Shaping a nanobody against a bacterial nucleotidyl transferase domain

A phenylalanine on a helix, with an aspartate close by on either side, was the most distinctive residue of this site on a bacterial polymerase nucleotidyl transferase domain-containing protein. All structures and outcomes described here came from a structural model and are plausible but untested predictions.

The target sequence was: MSELRDHHCIDAATREAVQRFMARAKASPALPGVVVGAVLFGSRARGEQRPDSDADVAVLLAGDHACRVDVGLHLADIAFDLMLETDILIEAIPLWQDEWSHPERFSNPALIERIRHEGVFL

The starting nanobody sequence was: QLQLVESGGGLVQAGGSMRLSCAASGSGYTLFGGWHRQAPGKQRELVAAIVALLIYYDDSVKGRFTISRDNTKNTVYLQMNSLKVEDTAVYYCARRVRSGGVLSDYWGQGTQVTVSS

In silico complex, binder last:
Amino acid sequence: MSELRDHHCIDAATREAVQRFMARAKASPALPGVVVGAVLFGSRARGEQRPDSDADVAVLLAGDHACRVDVGLHLADIAFDLMLETDILIEAIPLWQDEWSHPERFSNPALIERIRHEGVFL
Amino acid sequence: QLQLVESGGGLVQAGGSMRLSCAASGSGYTLFGGWHRQAPGKQRELVAAIVALLIYYDDSVKGRFTISRDNTKNTVYLQMNSLKVEDTAVYYCARRVRSGGVLSDYWGQGTQVTVSS
Repeated sequence: MSELRDHHCIDAATREAVQRFMARAKASPALPGVVVGAVLFGSRARGEQRPDSDADVAVLLAGDHACRVDVGLHLADIAFDLMLETDILIEAIPLWQDEWSHPERFSNPALIERIRHEGVFL
Repeated sequence: QLQLVESGGGLVQAGGSMRLSCAASGSGYTLFGGWHRQAPGKQRELVAAIVALLIYYDDSVKGRFTISRDNTKNTVYLQMNSLKVEDTAVYYCARRVRSGGVLSDYWGQGTQVTVSS
């Protein structure tokens, strides 16, 4: 399926919120490994969002796996602070590149497959 | 101040099922919702958790336990299936909440789950 129109249809507020979130995540000394990208999915990726919809973001990480719950909590702290600035709450999930490449290695492979189907790299 | 009300629990035969509930009264944004357990003579351990879109399970309960939440009721659930005697423990609901600019951890009082053979 072609994603050309989807890339051009992501609204500016969502794009800016995710870009600011990723800049903070990449700059954080508390995050393990290398933050290599973001994939927007869910209603904001499909253009079906309401003004109060969350922005669902897969944060792609390189390197060795760390404690997923701890990384997730740190991402949630960053997202909450940015929600105060952007009015958009980012719901993040950390995924390592080997899980992205091999979804069977993740506890919920169907989620990764959904993200691959509808997601937009930002 | 946030209050957590746990419900469910009790005695169940091995192989049976049970659902625990953890309702929060009060306001605040929940960053973490989860369940810990403490068996006699053991340390408290994390069993399952929700953080944003992330769902975590301890290896000992994967495939048997399911954590979920209902944001309209501000409630986190733990569905426990195929229960084993080893699952006998006091189960504690835990929440990490931001309210009034303060990040705080809250714990329920604990609910006993006893699995008989």

Residues are numbered sequentially along each chain, not by an antibody scheme. The phenylalanine was the target's Phe80, on a helical face that also carried Arg68, Val69, Gly72, Leu73, Ala76, Asp77, Asp81 and Met83. The site continued over strand residues Asp56, Glu91, Ala92 and Ile93 and loop residues Phe41 and Leu89. The nanobody met this surface with its three binding loops, CDR1, CDR2 and CDR3, and with a salt bridge from its framework Arg69 to the target's Glu91. Each step was compared with its parent, the best design up to that point.

Step 1 made the substitution Y56R in CDR2, where the binder's Tyr56 rested against the target's Val69. The variant underperformed in silico. The model could not place it reliably, so its contacts were unknown, but a positive charge may have been unwelcome near the target's Arg68.

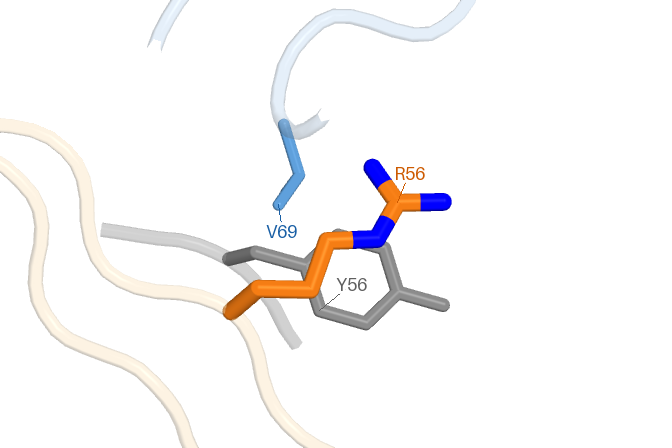
Y56R is shown beside target Val69, with the old side chain in gray, the new one in orange and the target in blue. Dashes in these pictures mark polar contacts in a single prediction; a bond that most other predictions lack is treated as absent in the text.

Step 2 combined V51Y and I55H in CDR2 with R98L in CDR3. Val51 lay on the target's Gly72 and Leu73, Ile55 had no steady contact, and Arg98 formed salt bridges with target Asp77 and Asp81 while leaning on Phe80. The combination was predicted to be deleterious. No dependable pose emerged. Losing the salt bridges and crowding the helix with tyrosine were both plausible causes.

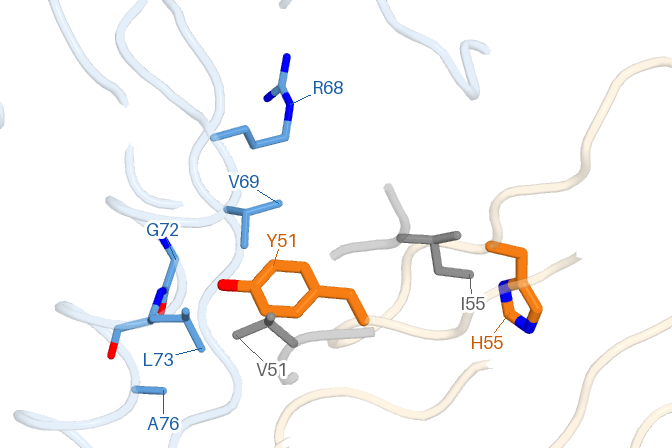
V51Y and I55H are shown with target Arg68, Val69, Gly72, Leu73 and Ala76.

In step 3, L54E replaced a CDR2 leucine that packed against the target's Arg68 and Val69. It came out behind in the prediction, without a trustworthy pose. Glutamate might seem a natural partner for arginine, but the leucine probably used the hydrocarbon stem of Arg68 and the neighboring valine as a nonpolar surface.

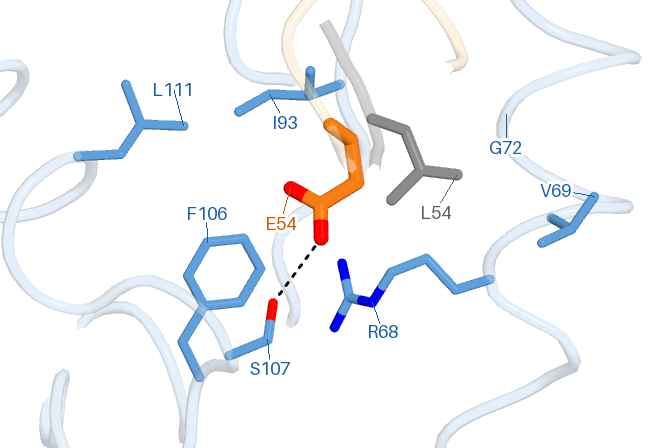
L54E is shown among target residues including Arg68, Val69, Gly72 and Ile93.

Step 4 introduced A52Y, L54Y and R96Y. In CDR2, Ala52 sat against the target's Glu91 and Leu54 against Arg68 and Val69, while Arg96 in CDR3 only grazed target Leu73. The set was expected to reduce affinity. Its geometry was unresolved, though tyrosines may have been too bulky for a loop already lying close to the target.

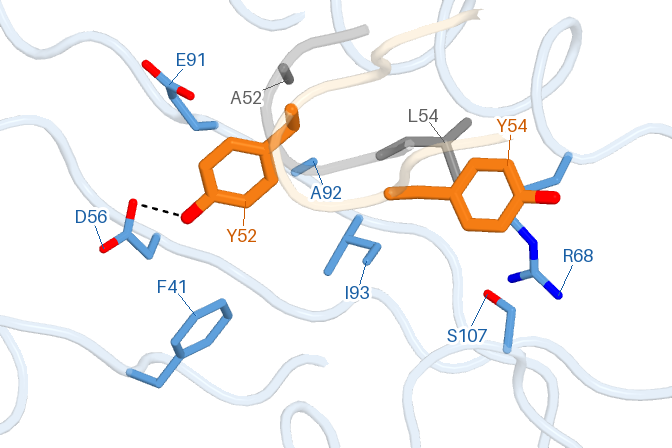
A52Y and L54Y appear with target residues including Phe41, Asp56, Arg68 and Glu91.

Step 5 tested Y29F, removing the hydroxyl from a CDR1 ring that lay against the target's Phe80 and Leu89. This was predicted to be damaging, and the model settled on no clear pose. Phenylalanine would ordinarily suit such nonpolar partners, so the contacts did not explain the result.

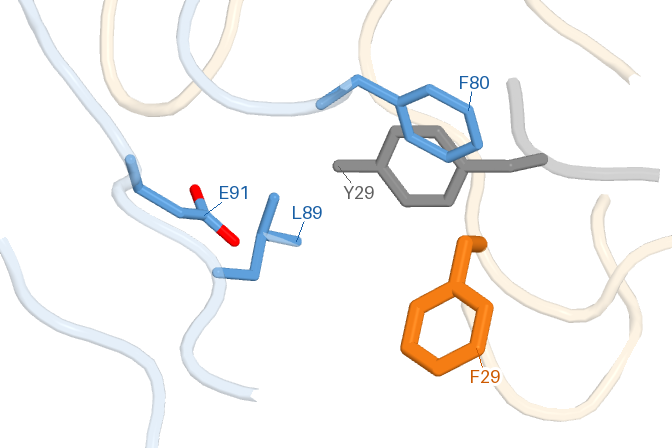
Y29F is shown with target Phe80, Leu89 and Glu91.

Step 6 joined F32E in CDR1 to V51M and A52H. The binder's Phe32 touched target Leu73, its Val51 touched Gly72 and Leu73, and its Ala52 touched Glu91. The variant fell behind the parent in the prediction and could not be positioned with confidence. A carboxylate facing leucine was one likely liability, and larger side chains in CDR2 were another.

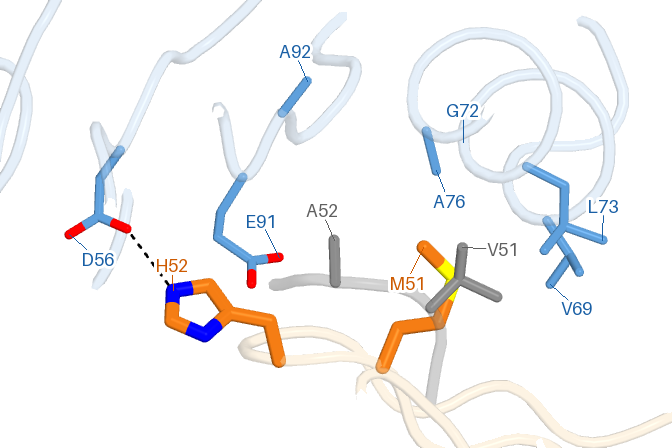
V51M and A52H appear with target residues including Gly72, Leu73 and Glu91.

Step 7 returned to the leucine on the target's Arg68 and Val69, with L54H. The substitution was predicted to be deleterious. No reliable contacts were available, but a flat, polar imidazole was probably a poor replacement for a branched hydrocarbon.

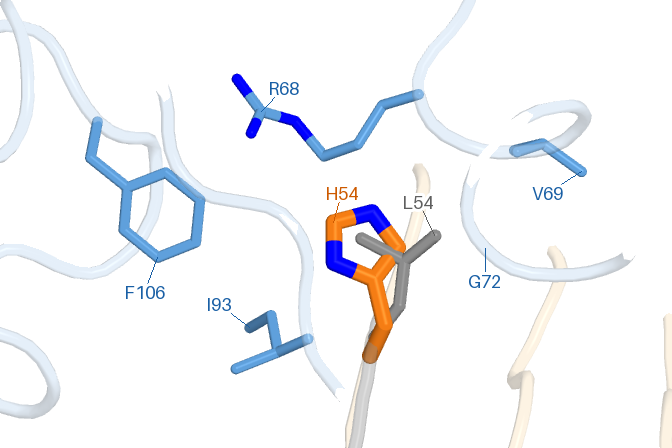
L54H is laid onto the parent's pose, near target Arg68, Val69, Gly72, Ile93 and Phe106.

Step 8 made L31W, F32Y and V51H. Leu31 in CDR1 brushed the target's Leu73, Ala76 and Asp77, while Phe32 and Val51 shared target Leu73, with Val51 also covering Gly72. This design underperformed in silico, and its placement was uncertain. All three side chains grew, which may have held the loops away from the helix.

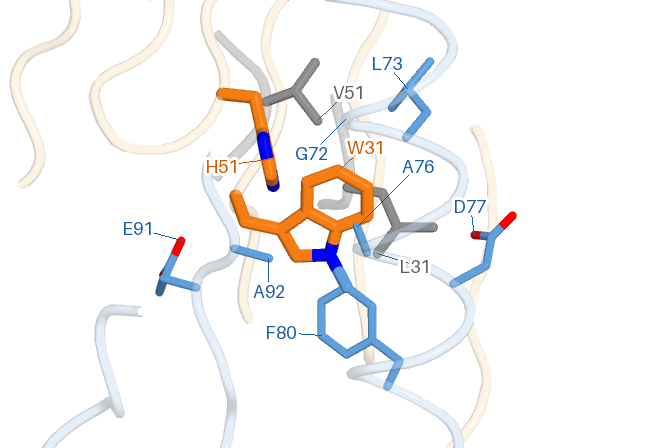
V51H and L31W are shown with target residues including Gly72, Leu73, Ala76 and Asp77.

Step 9 brought together L31F, L53Y and R96H. Leu31 and Arg96 made only glancing contact with the target helix, whereas Leu53 in CDR2 nestled against target Phe41, Asp56 and Glu91. The substitutions were expected to reduce affinity and gave no convincing pose. Tyrosine may have overfilled the space around position 53, although it was not tested alone. The starting design remained the parent.

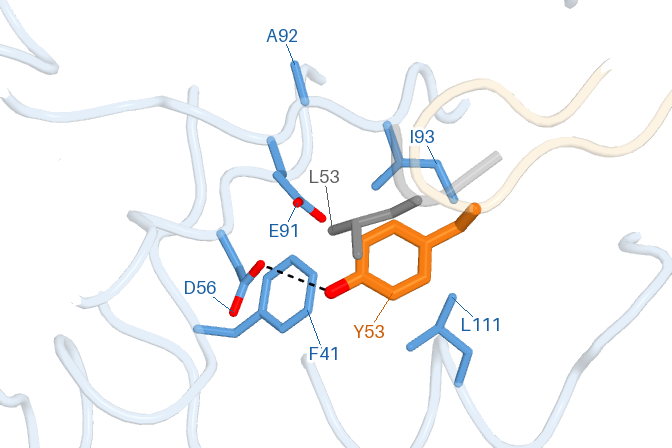
L53Y is shown among target residues including Phe41, Asp56 and Glu91.

Step 10 combined Y29F, T30V and Y56D. The binder's Tyr29 lay on target Phe80 and Leu89, its CDR1 neighbor Thr30 had no lasting contact, and its Tyr56 rested on target Val69. The variant came out far ahead in the prediction, and all three substitutions were carried forward. Phe29 and the binder's new Asp56 kept the same partners, and Val30 still made no steady contact. Since Y29F alone had underperformed, the gain apparently required at least one of the other two. Aspartate may have suited the charge of target Arg68, although no salt bridge appeared, or valine may have helped shape CDR1.

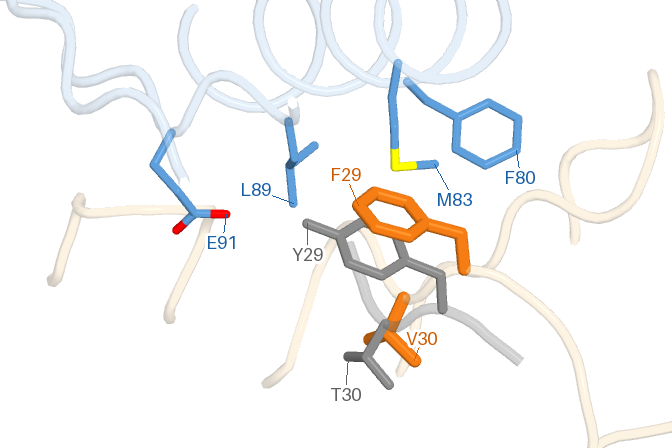
Y29F and T30V are shown with target Phe80, Met83, Leu89 and Glu91.

Step 11 applied L31H, V51Y and L53V to the new parent. Here Leu31 packed against target Ala76, Val51 against Gly72 and Leu73, and Leu53 against Phe41, Asp56 and Glu91. The result was predicted to be severely damaging, with no credible pose. Making one aliphatic side chain polar, another larger and a third shorter probably spoiled the fit, though their shares could not be separated.

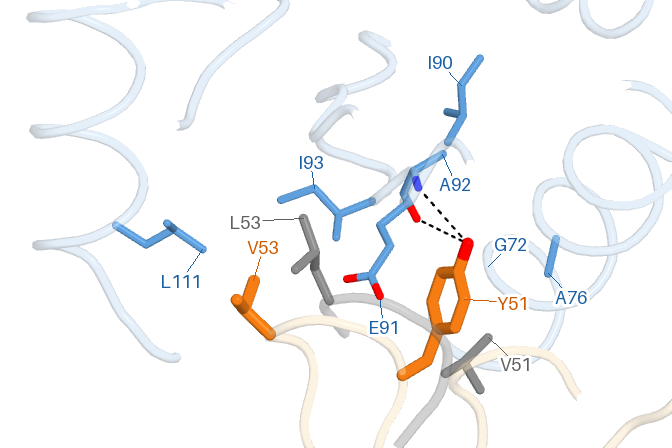
V51Y and L53V appear with target residues including Gly72, Ala76, Glu91 and Ile93.

In step 12, F29R replaced the ring that lay on the target's Phe80 and Leu89. It underperformed by a wide margin in silico. The model offered no firm arrangement, but a flexible, charged side chain was probably ill suited to covering this hydrophobic patch.

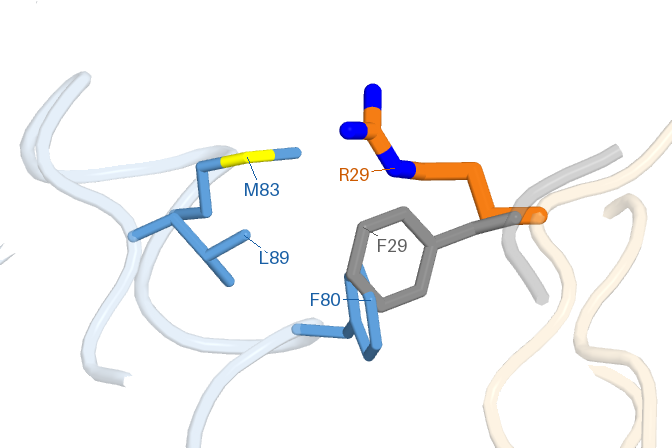
F29R is shown with target Phe80, Met83 and Leu89.

Step 13 tried L54Q at the contact with target Arg68 and Val69. It was expected to reduce affinity greatly, and the pose was unresolved. Glutamate, histidine and now neutral glutamine had all trailed leucine, which pointed to lost hydrophobic packing more than to any particular charge.

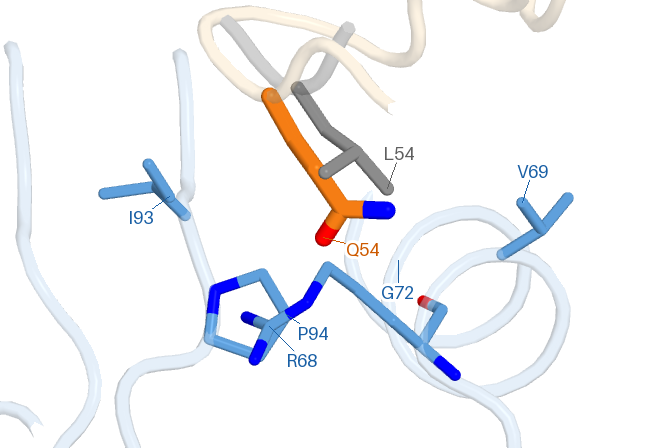
L54Q is shown with target Arg68, Val69, Gly72, Ile93 and Pro94.

Step 14 made D56L, exchanging the binder's aspartate beside target Val69 for a hydrocarbon of similar shape. The variant came out far behind in the prediction and had no dependable pose. Contact with valine alone would have suggested the opposite. Together with Y56R, this hinted that negative charge mattered here, perhaps through the target's Arg68 or through the conformation of CDR2.

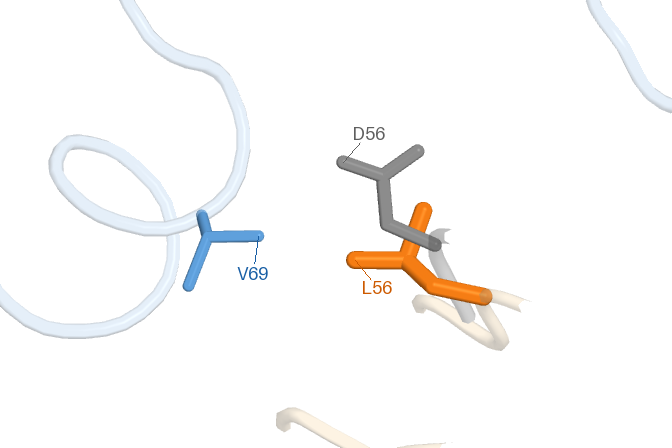
D56L is shown beside target Val69.

Step 15 introduced G101S at a CDR3 position with no steady hold on the target. It was predicted to be beneficial, and Ser101 became part of the parent. The serine made no steady contact either, so direct interactions did not explain the gain. Replacing glycine restricts the backbone, which may have steadied the loop carrying Arg98.

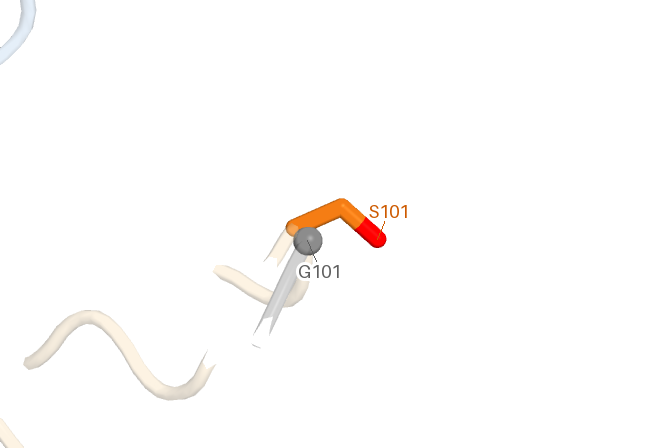
G101S is shown with no target residue close enough to be drawn.

Step 16 tested L53F, where the leucine fitted against the target's Phe41, Asp56 and Glu91. The substitution was predicted to be strongly deleterious and left the binder without a reliable placement. Because the side chain stayed hydrophobic, shape was the likelier problem, in keeping with the earlier combinations that put tyrosine or valine here.

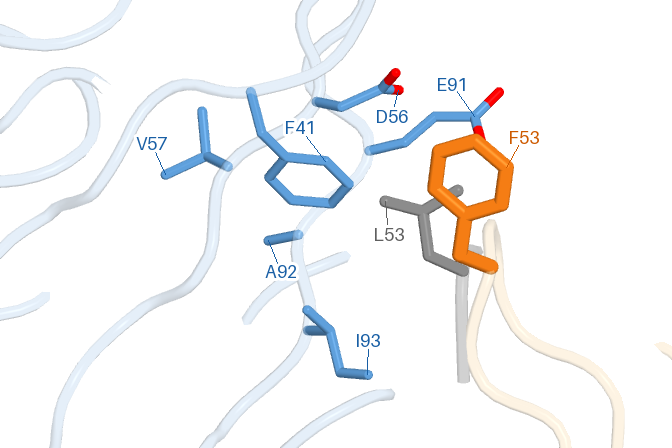
L53F is shown among target residues including Phe41, Asp56, Glu91 and Ile93.

Step 17 combined F29R, V30T and I55D. In this parent, Phe29 touched the target's Met83 as well as Phe80 and Leu89, while Val30 and Ile55 had no stable partners. The variant heavily underperformed in silico, and the binder shifted on the target. Arg29 formed salt bridges with target Asp54 and Glu91, Asp55 grazed target Ser107, and the binder's Leu54 gained contact with Phe106. Meanwhile Leu31 lost target Ala76, and Leu53 lost target Asp56 and Glu91. The new salt bridges apparently did not repay the packing that was given up.

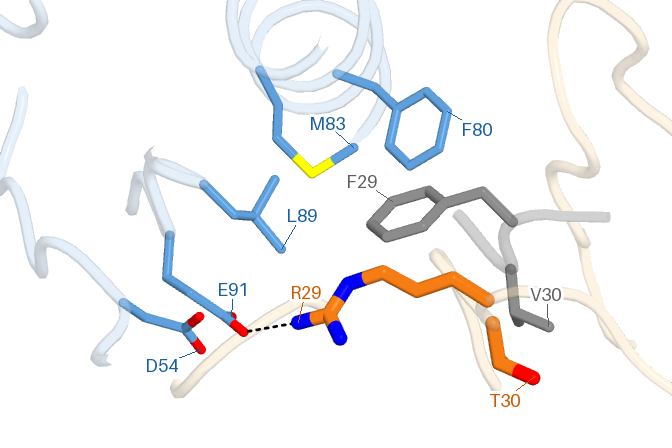
F29R and V30T are shown with target Asp54, Phe80, Met83, Leu89 and Glu91.

In step 18, F29Y put a hydroxyl back on the ring facing target Phe80, Met83 and Leu89. It came out behind in the prediction. Tyr29 kept Phe80 and Leu89 but lost Met83, perhaps because the hydroxyl changed how the ring sat. Tyrosine had been preferred in step 5, so the choice between these rings seemed to depend on the rest of the binder.

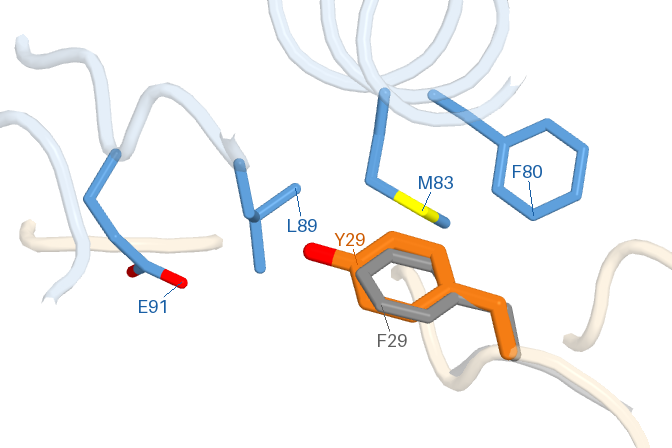
F29Y is shown with target Phe80, Met83, Leu89 and Glu91.

Step 19 made V30T, I55N and S99R, one in each binding loop and none at a residue in steady contact with the target. Together they were predicted to be highly damaging. No clear pose emerged, and the parent's contacts offered no explanation. One or more of these positions may have supported the shape of the loops.

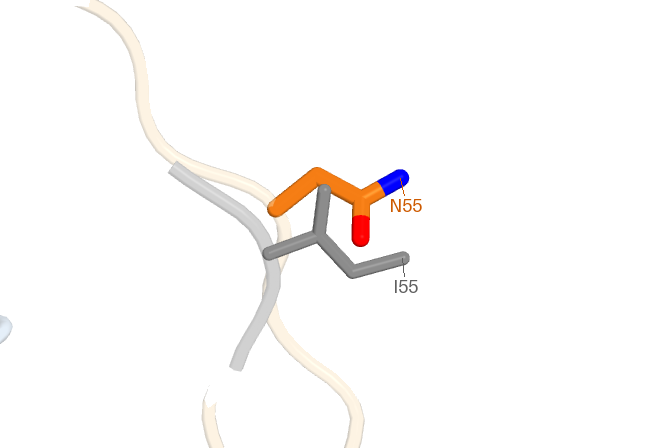
I55N is shown with no target residue near enough to be drawn.

The best design overall was the one from step 15, carrying Y29F, T30V, Y56D and G101S. It far outperformed the starting nanobody in silico, although its interface was predicted with only moderate confidence.

Its sequence was: QLQLVESGGGLVQAGGSMRLSCAASGSGFVLFGGWHRQAPGKQRELVAAIVALLIDYDDSVKGRFTISRDNTKNTVYLQMNSLKVEDTAVYYCARRVRSGSVLSDYWGQGTQVTVSS

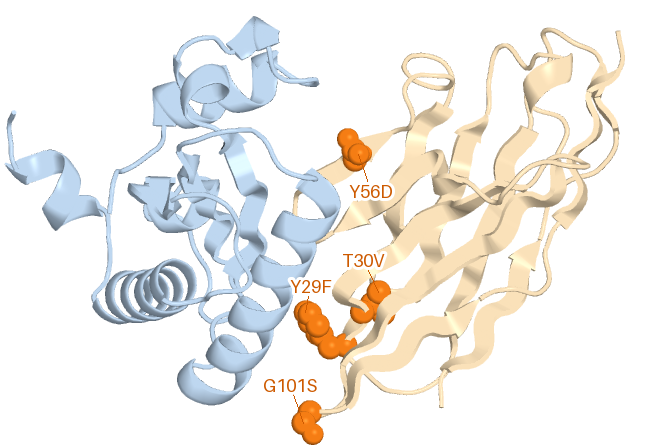
The whole final complex is shown with the target in pale blue, the binder in pale orange and the side chains that differ from the start as orange spheres.

For this target, the predictions favored closely fitted hydrophobic side chains with a few well placed charges. In CDR1 they favored an aromatic ring at position 29 against target Phe80, Met83 and Leu89, preferably phenylalanine in the final background, with Leu31 on target Ala76 and Phe32 on target Val69 and Leu73. In CDR2 they favored compact Val51 over target Gly72 and Leu73, small Ala52 by Glu91, Leu53 against Phe41, Asp56 and Glu91, and Leu54 against Arg68 and Val69. The preferred charges were the binder's Asp56 beside target Val69 and its Arg98 bridging target Asp77 and Asp81. Support for positions 31, 32, 51, 52 and 98 was less direct, since they were changed only in combinations.

The predictions argued against arginine at binder position 29, aromatic rings at 53, polar residues at 54, arginine or leucine at 56 and, more tentatively, added bulk at 31, 51 and 52. They also favored serine over glycine at 101 and keeping Val30, Ile55 and Ser99 as a group, even though none of these residues steadily touched the target.